# A nanobody against nuclear transport factor 2

The nanobody covers a largely hydrophobic stretch of β-sheet on nuclear transport factor 2, along with a neighboring helix and loops.

Target sequence: MGSATRPAPESAWIDASCLTWEGQQFQGKAAIVEKLSSLPFQKIQHSITAQDHQPTPDSCIISMVVGQLKADEDPIMGFHQMFLLKNINDAWVCTNDMFRLALHNFG

Starting nanobody: QLQLVESGGGLVQAGGSMRLSCAASGSVDDFGGGWHRQAPGKQRELVAAIFGDFPMYDDSVKGRFTISRDNTKNTVYLQMNSLKVEDTAVYYCARLELLLFGLELYWGQGTQVTVSS

The predicted pose of the binder on its target:
Amino acid sequence: MGSATRPAPESAWIDASCLTWEGQQFQGKAAIVEKLSSLPFQKIQHSITAQDHQPTPDSCIISMVVGQLKADEDPIMGFHQMFLLKNINDAWVCTNDMFRLALHNFG
Amino acid sequence: QLQLVESGGGLVQAGGSMRLSCAASGSVDDFGGGWHRQAPGKQRELVAAIFGDFPMYDDSVKGRFTISRDNTKNTVYLQMNSLKVEDTAVYYCARLELLLFGLELYWGQGTQVTVSS
Repeated sequence: MGSATRPAPESAWIDASCLTWEGQQFQGKAAIVEKLSSLPFQKIQHSITAQDHQPTPDSCIISMVVGQLKADEDPIMGFHQMFLLKNINDAWVCTNDMFRLALHNFG
Repeated sequence: QLQLVESGGGLVQAGGSMRLSCAASGSVDDFGGGWHRQAPGKQRELVAAIFGDFPMYDDSVKGRFTISRDNTKNTVYLQMNSLKVEDTAVYYCARLELLLFGLELYWGQGTQVTVSS
């Protein structure tokens, strides 16, 4: 298993977290964990082409990721993803995650 | 698997300065990193973090501590100036790997910083 196929621990999310996956919204830790564990592939790999990070006025970090992924034997596809990261005590959690496959070739 | 090598720390007089370093071995990506500290009898708390070029600090260290990074060495630094006895703690480097399905946090083993009056 490469780093791209490692499941994130459940502690990465909180009840207030929201995931939008290809336009579908999932609210709360339980719904997010269920959605991500139900994705229909045996193996997924990814590479990050670029990442950008900014602090928010409320001491969170907004992160944008652009990259490529390969699920099972499907063709390589681009993706982009945005995270909002918050420090709660000694943990960093994802409160917002928006993921989309890229519709066009970037190369 | 991200492995962290911490350096720096030790004993310093109040008003003094000290620099902590946290180098990550293995894959070299600039995910994010910082330091947390745990004073005796207290919970571990965030001291400073840096994502990209943007630092953030706990209010108790603003203006005295500076976090920075060197991407060529995959190393994050904490420069601590104007140290106070209250800064005495074990300082833990934390580095963050952003995964497609969330994030994973890696911890160093901790470095004692003791500030004497």

Nothing here is measured: the structures are predicted, and each outcome reflects a computed score for the modelled interface. Numbering runs sequentially along each chain, without an antibody scheme. Every replacement is in the binder and is made on the current lead, the best design so far.

## The three binding loops

Q: What do F51Y in CDR2 and F101I in CDR3 do together?

A: They are predicted to diminish binding and are dropped. Tyr51 keeps the target's His53, Ile61 and Trp92 and adds Leu85. The smaller Ile101 loses target Leu39, Phe41 and Ile44, though it gains Phe99 and a backbone hydrogen bond to Gln81. Poorer hydrophobic filling may matter, but either replacement could be responsible.

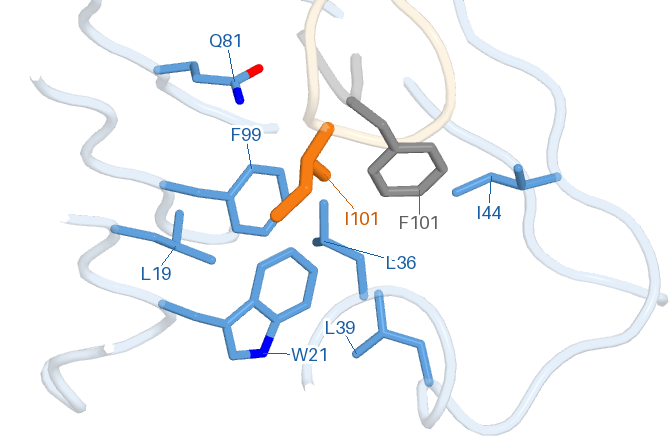
F101I near target Trp21, Leu36 and Phe99, with the old side chain gray, the new one orange and target residues blue. These views use one predicted model apiece and draw its polar contacts as dashes; a bond that most other predictions lack is treated as absent in the text.

Q: How does F31M in CDR1 fare with E104D in CDR3?

A: The score is about level, so the current lead stays. Met31 rests against target His53, which phenylalanine only grazes. The shorter Asp104 trades a salt bridge with target Arg6 for contact with Pro9.

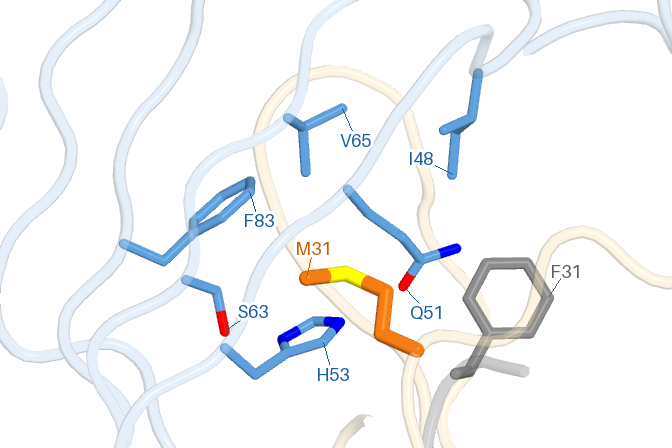
F31M near target Gln51 and His53.

Q: What happens with F51D plus Y106R in CDR3?

A: This variant is far inferior by the score and is discarded. It cannot be placed reliably on the target. Binder Tyr106 has no stable contact to lose, so the likelier cause is exchanging the ring against target His53, Ile61 and Trp92 for a small, charged group.

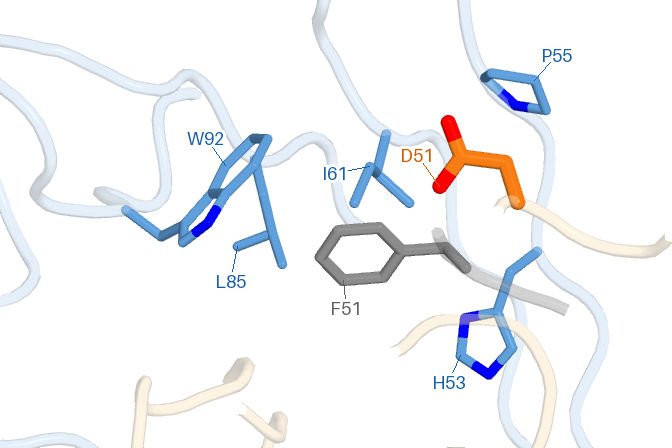
F51D near target His53, Ile61 and Trp92.

Q: Does D29N in CDR1 make a difference?

A: Predicted binding is essentially unchanged, and the variant is set aside. Unlike the unengaged aspartate, neutral Asn29 hydrogen-bonds to target His46 and touches Ile48. Binder Leu100 loses its backbone hydrogen bond to target Gln81, perhaps offsetting this.

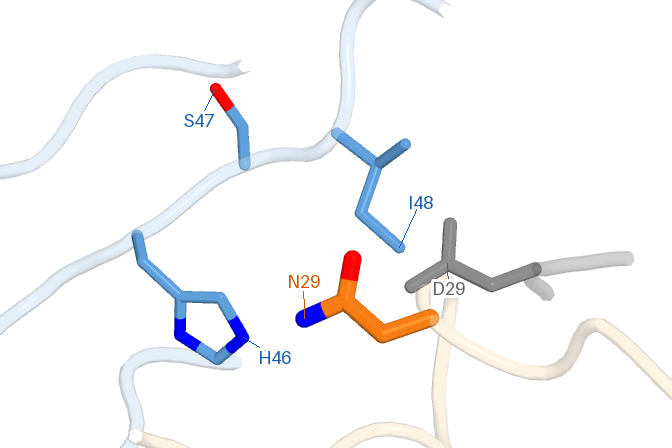
D29N near target His46, Ser47 and Ile48, with the old binder laid onto the new pose.

Q: What if L96G removes a CDR3 side chain?

A: The score hardly moves, and the current lead stands. Glycine gives up leucine's contact with target Trp92, suggesting that this contact is dispensable.

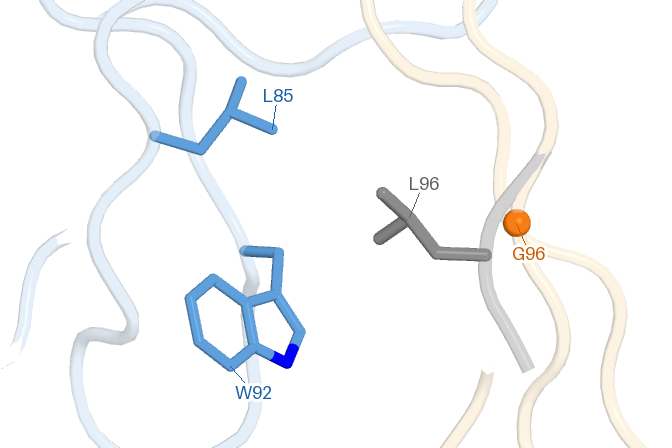
L96G near target Leu85 and Trp92.

Q: How does D29S compare?

A: It roughly ties with the current lead and is not kept. Small, polar Ser29 only brushes target Ile48, adding little where aspartate has no steady partner.

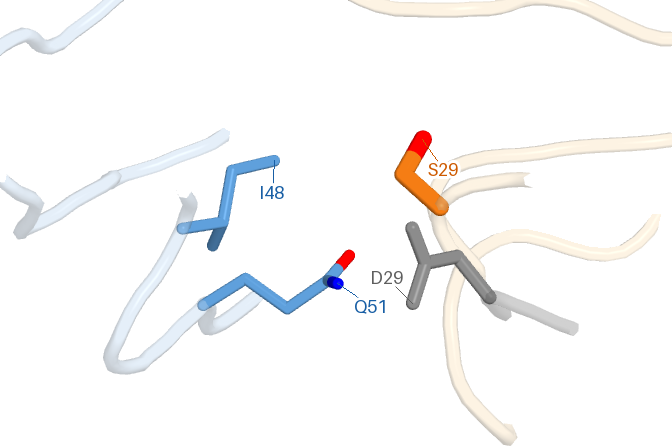
D29S near target Ile48 and Gln51.

Q: What follows when F51L and F54G replace both CDR2 phenylalanines?

A: The pair is predicted to diminish binding sharply and is rejected. No dependable binding arrangement emerges. In the current lead, these rings cover target His53, Gln54, Pro55, Ile61 and Trp92, a surface that leucine and glycine together probably cannot span.

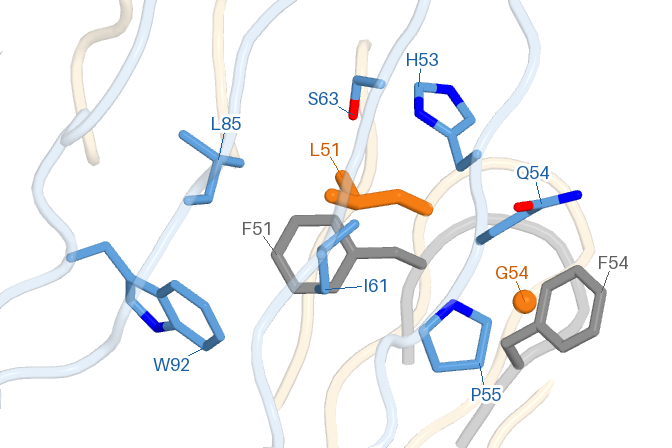
F51L and F54G near target His53, Pro55 and Trp92.

Q: What about E97D with F101H, both in CDR3?

A: The variant is comparable by the score and is not adopted. Asp97 loses a faint contact with target Ser3. The more polar His101 gives up phenylalanine's hydrophobic packing and merely skims target Trp13 and Leu36. The binder shifts, bringing its Phe31 onto target Val65 and Phe83, which may compensate.

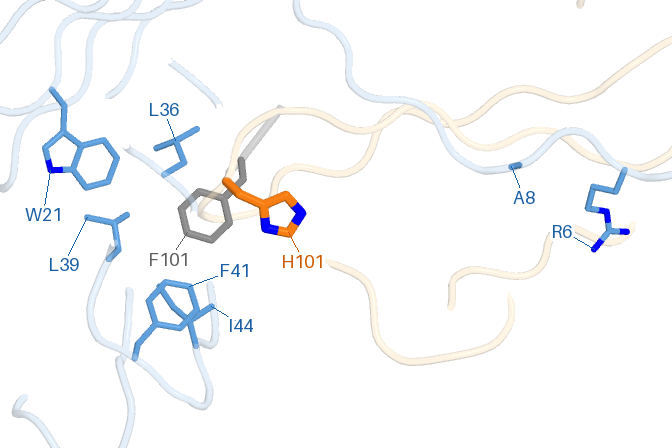
F101H near target Trp21, Leu36 and Phe41.

Q: How does M56I in CDR2 combine with L96G?

A: Predicted binding holds steady, leaving the current lead in place. Ile56 keeps target Ile61 but loses Ser59 and Trp92, and Gly96 also leaves Trp92. Binder Leu105 now meets that tryptophan, possibly filling in.

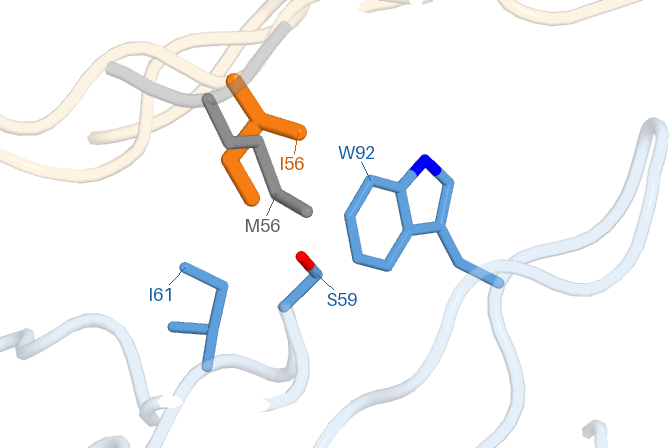
M56I near target Ser59, Ile61 and Trp92.

Q: What comes of L98D and F101L in CDR3?

A: They make no clear difference to the score and are left behind. Position 98 goes from glancing contacts to lying against target Ile48 and Phe83, with a backbone hydrogen bond to His46. Leu101 retains target Trp21, Leu39 and Phe41 but loses Leu36 and Ile44, so gains and losses may cancel.

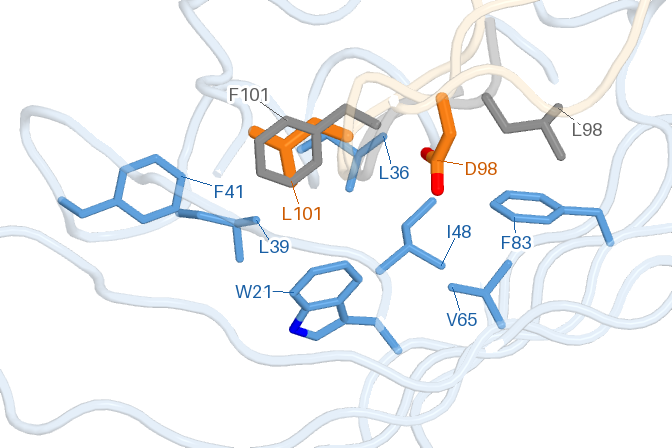
L98D and F101L near target Trp21, Phe41, Ile48 and Phe83.

## Along the target's strands

Q: What does F31I do alone?

A: It is predicted to boost binding, and this variant becomes the current lead. Ile31 settles against target His53, where phenylalanine makes only light contact. The binder shifts: its Asp29 hydrogen-bonds to target His46, while its Leu100 leaves target Phe79 and Gln81. The compact, branched side chain may seat CDR1 better. Reaching His53 is probably not the whole explanation, since Met31 does that too.

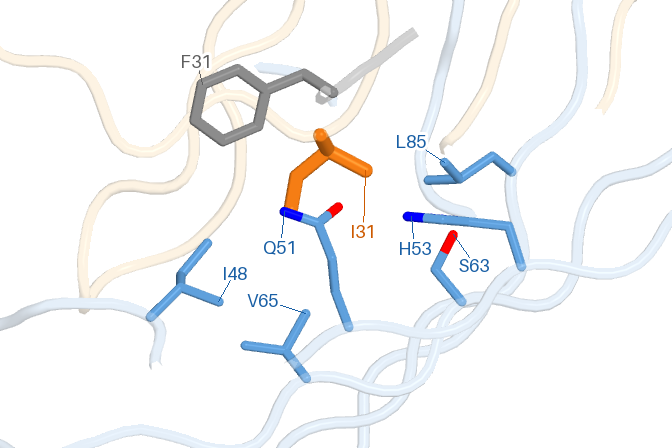
F31I near target Ile48, Gln51 and His53.

Q: How do I31H and F51S affect the design?

A: By the score, the result is greatly inferior, so the Ile31 lead stays. The binder's placement becomes uncertain. Both original side chains lie against target His53, and Phe51 also covers target Ile61, Leu85 and Trp92. Polar replacements plausibly suit this greasy patch poorly, though their effects cannot be separated.

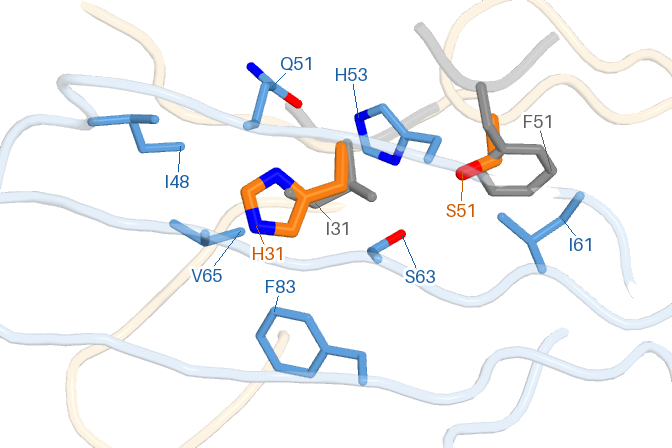
I31H and F51S near target His53 and Ile61.

Q: What if M56I is paired with L99G in CDR3?

A: The pair is superior by the score, and both are carried forward. Ile56 touches target Ile61 and Trp92, as methionine does, and position 99 remains at the margin. Nearby, binder Phe101 gains a backbone hydrogen bond to target Trp13, and binder Leu100 reaches target Phe41. Glycine's flexibility may let CDR3 resettle, but L99G is not tested alone.

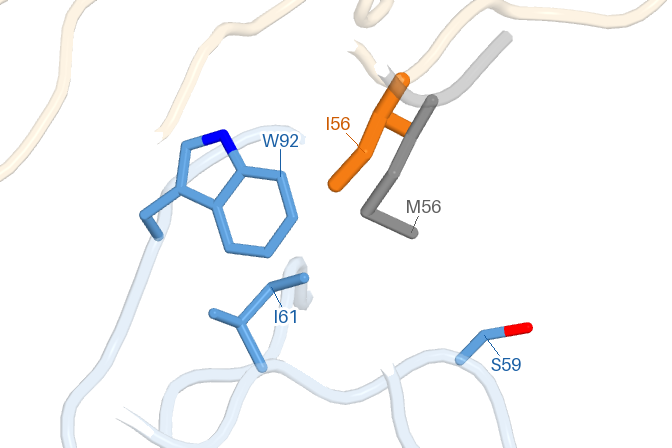
M56I near target Ser59, Ile61 and Trp92.

Q: How does D29N fare alongside F54L?

A: Together they are predicted to boost binding, and both join the current lead. Position 29 moves its hydrogen bond from the backbone of target Ile48 to that of His46. Leu54 keeps target Pro55 and exchanges Ile61 for His53 and Gln54, while binder Ile31 gains target Phe83. Since D29N alone is neutral in the starting design, the gain could come from Leu54, the pairing or the changed background.

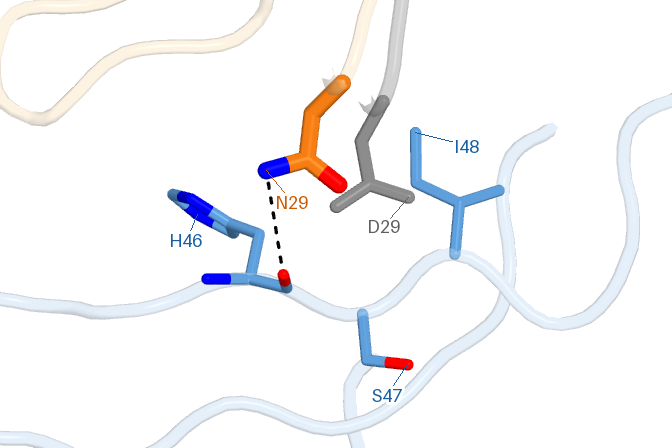
D29N near target His46, Ser47 and Ile48.

## CDR2 and the base of CDR3

Q: What is the effect of G52D with L105Q?

A: The score is much the same, and neither is retained. Asp52 leans on target Gln51, which glycine scarcely reaches. Gln105 preserves the backbone pairing with target Glu10 and swaps packing against Ala91 for a hydrogen bond to the Trp92 backbone, apparently an even trade.

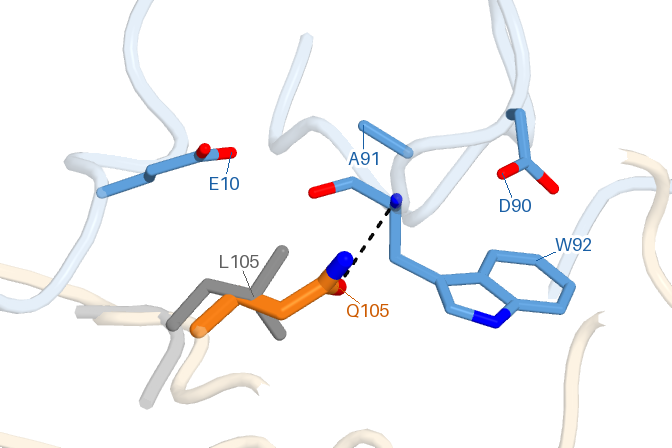
L105Q near target Glu10, Ala91 and Trp92.

Q: What do F51E and Y106R bring?

A: They are predicted to diminish binding greatly and are dropped. Glu51 still touches target His53, Ile61 and Leu85 but loses Trp92, while Arg106 keeps tyrosine's contact with target Pro9. Binder Arg44 loses its salt bridge to target Asp90, and binder Leu103 its backbone bond to target Ala12. A carboxylate in a hydrophobic patch is a likely cost, although Arg106 may contribute.

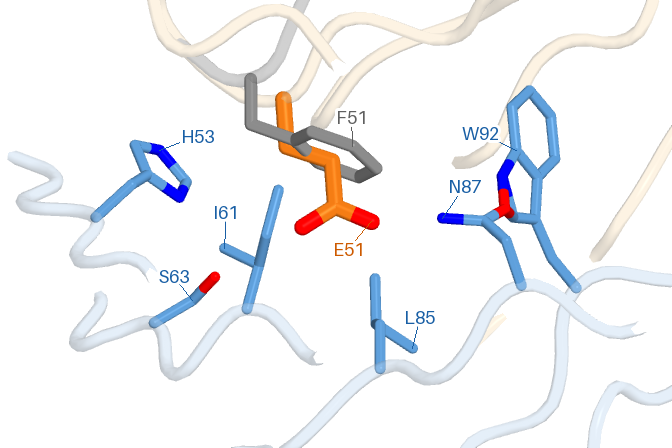
F51E near target His53, Ile61, Leu85 and Trp92.

## The whole interface

The best design carries D29N, F31I, F54L, M56I and L99G and is far superior to the start by the score, with a confidently predicted interface.

Final nanobody: QLQLVESGGGLVQAGGSMRLSCAASGSVNDIGGGWHRQAPGKQRELVAAIFGDLPIYDDSVKGRFTISRDNTKNTVYLQMNSLKVEDTAVYYCARLELGLFGLELYWGQGTQVTVSS

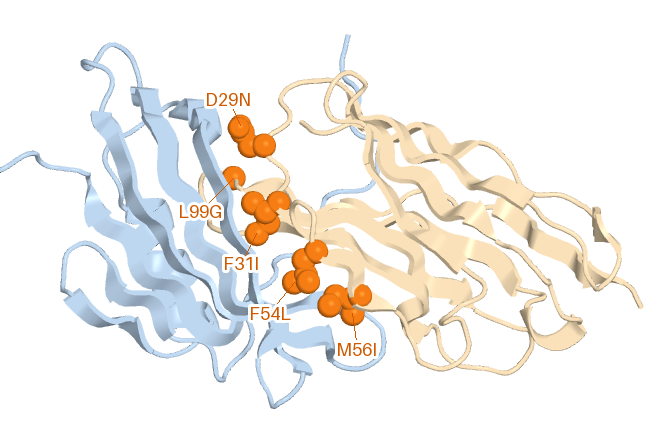
The final complex, with the target pale blue, the binder pale orange and side chains that differ from the start as orange spheres.

The predictions favor a hydrophobic center, with binder Phe51 against target His53, Ile61, Leu85 and Trp92, flanked by aliphatic side chains at binder positions 31, 54 and 56. Of the retained replacements, only F31I shows a benefit alone. Polar contacts line the edges, where binder Asn29 bonds to the target's His46 backbone and framework Arg44 pairs with target Asp90.

In CDR3, the favored design combines flexible Gly99 with hydrophobic Leu98, Leu100 and Phe101. Backbone hydrogen bonds tie binder positions 101, 103 and 105 to target Trp13, Ala12 and Glu10. Side chains at binder positions 96 and 105 appear more forgiving.

The main thing to avoid is a small or charged residue at binder position 51. Every variant that loses the aromatic ring there is predicted to bind far more weakly, although each also carries a second replacement.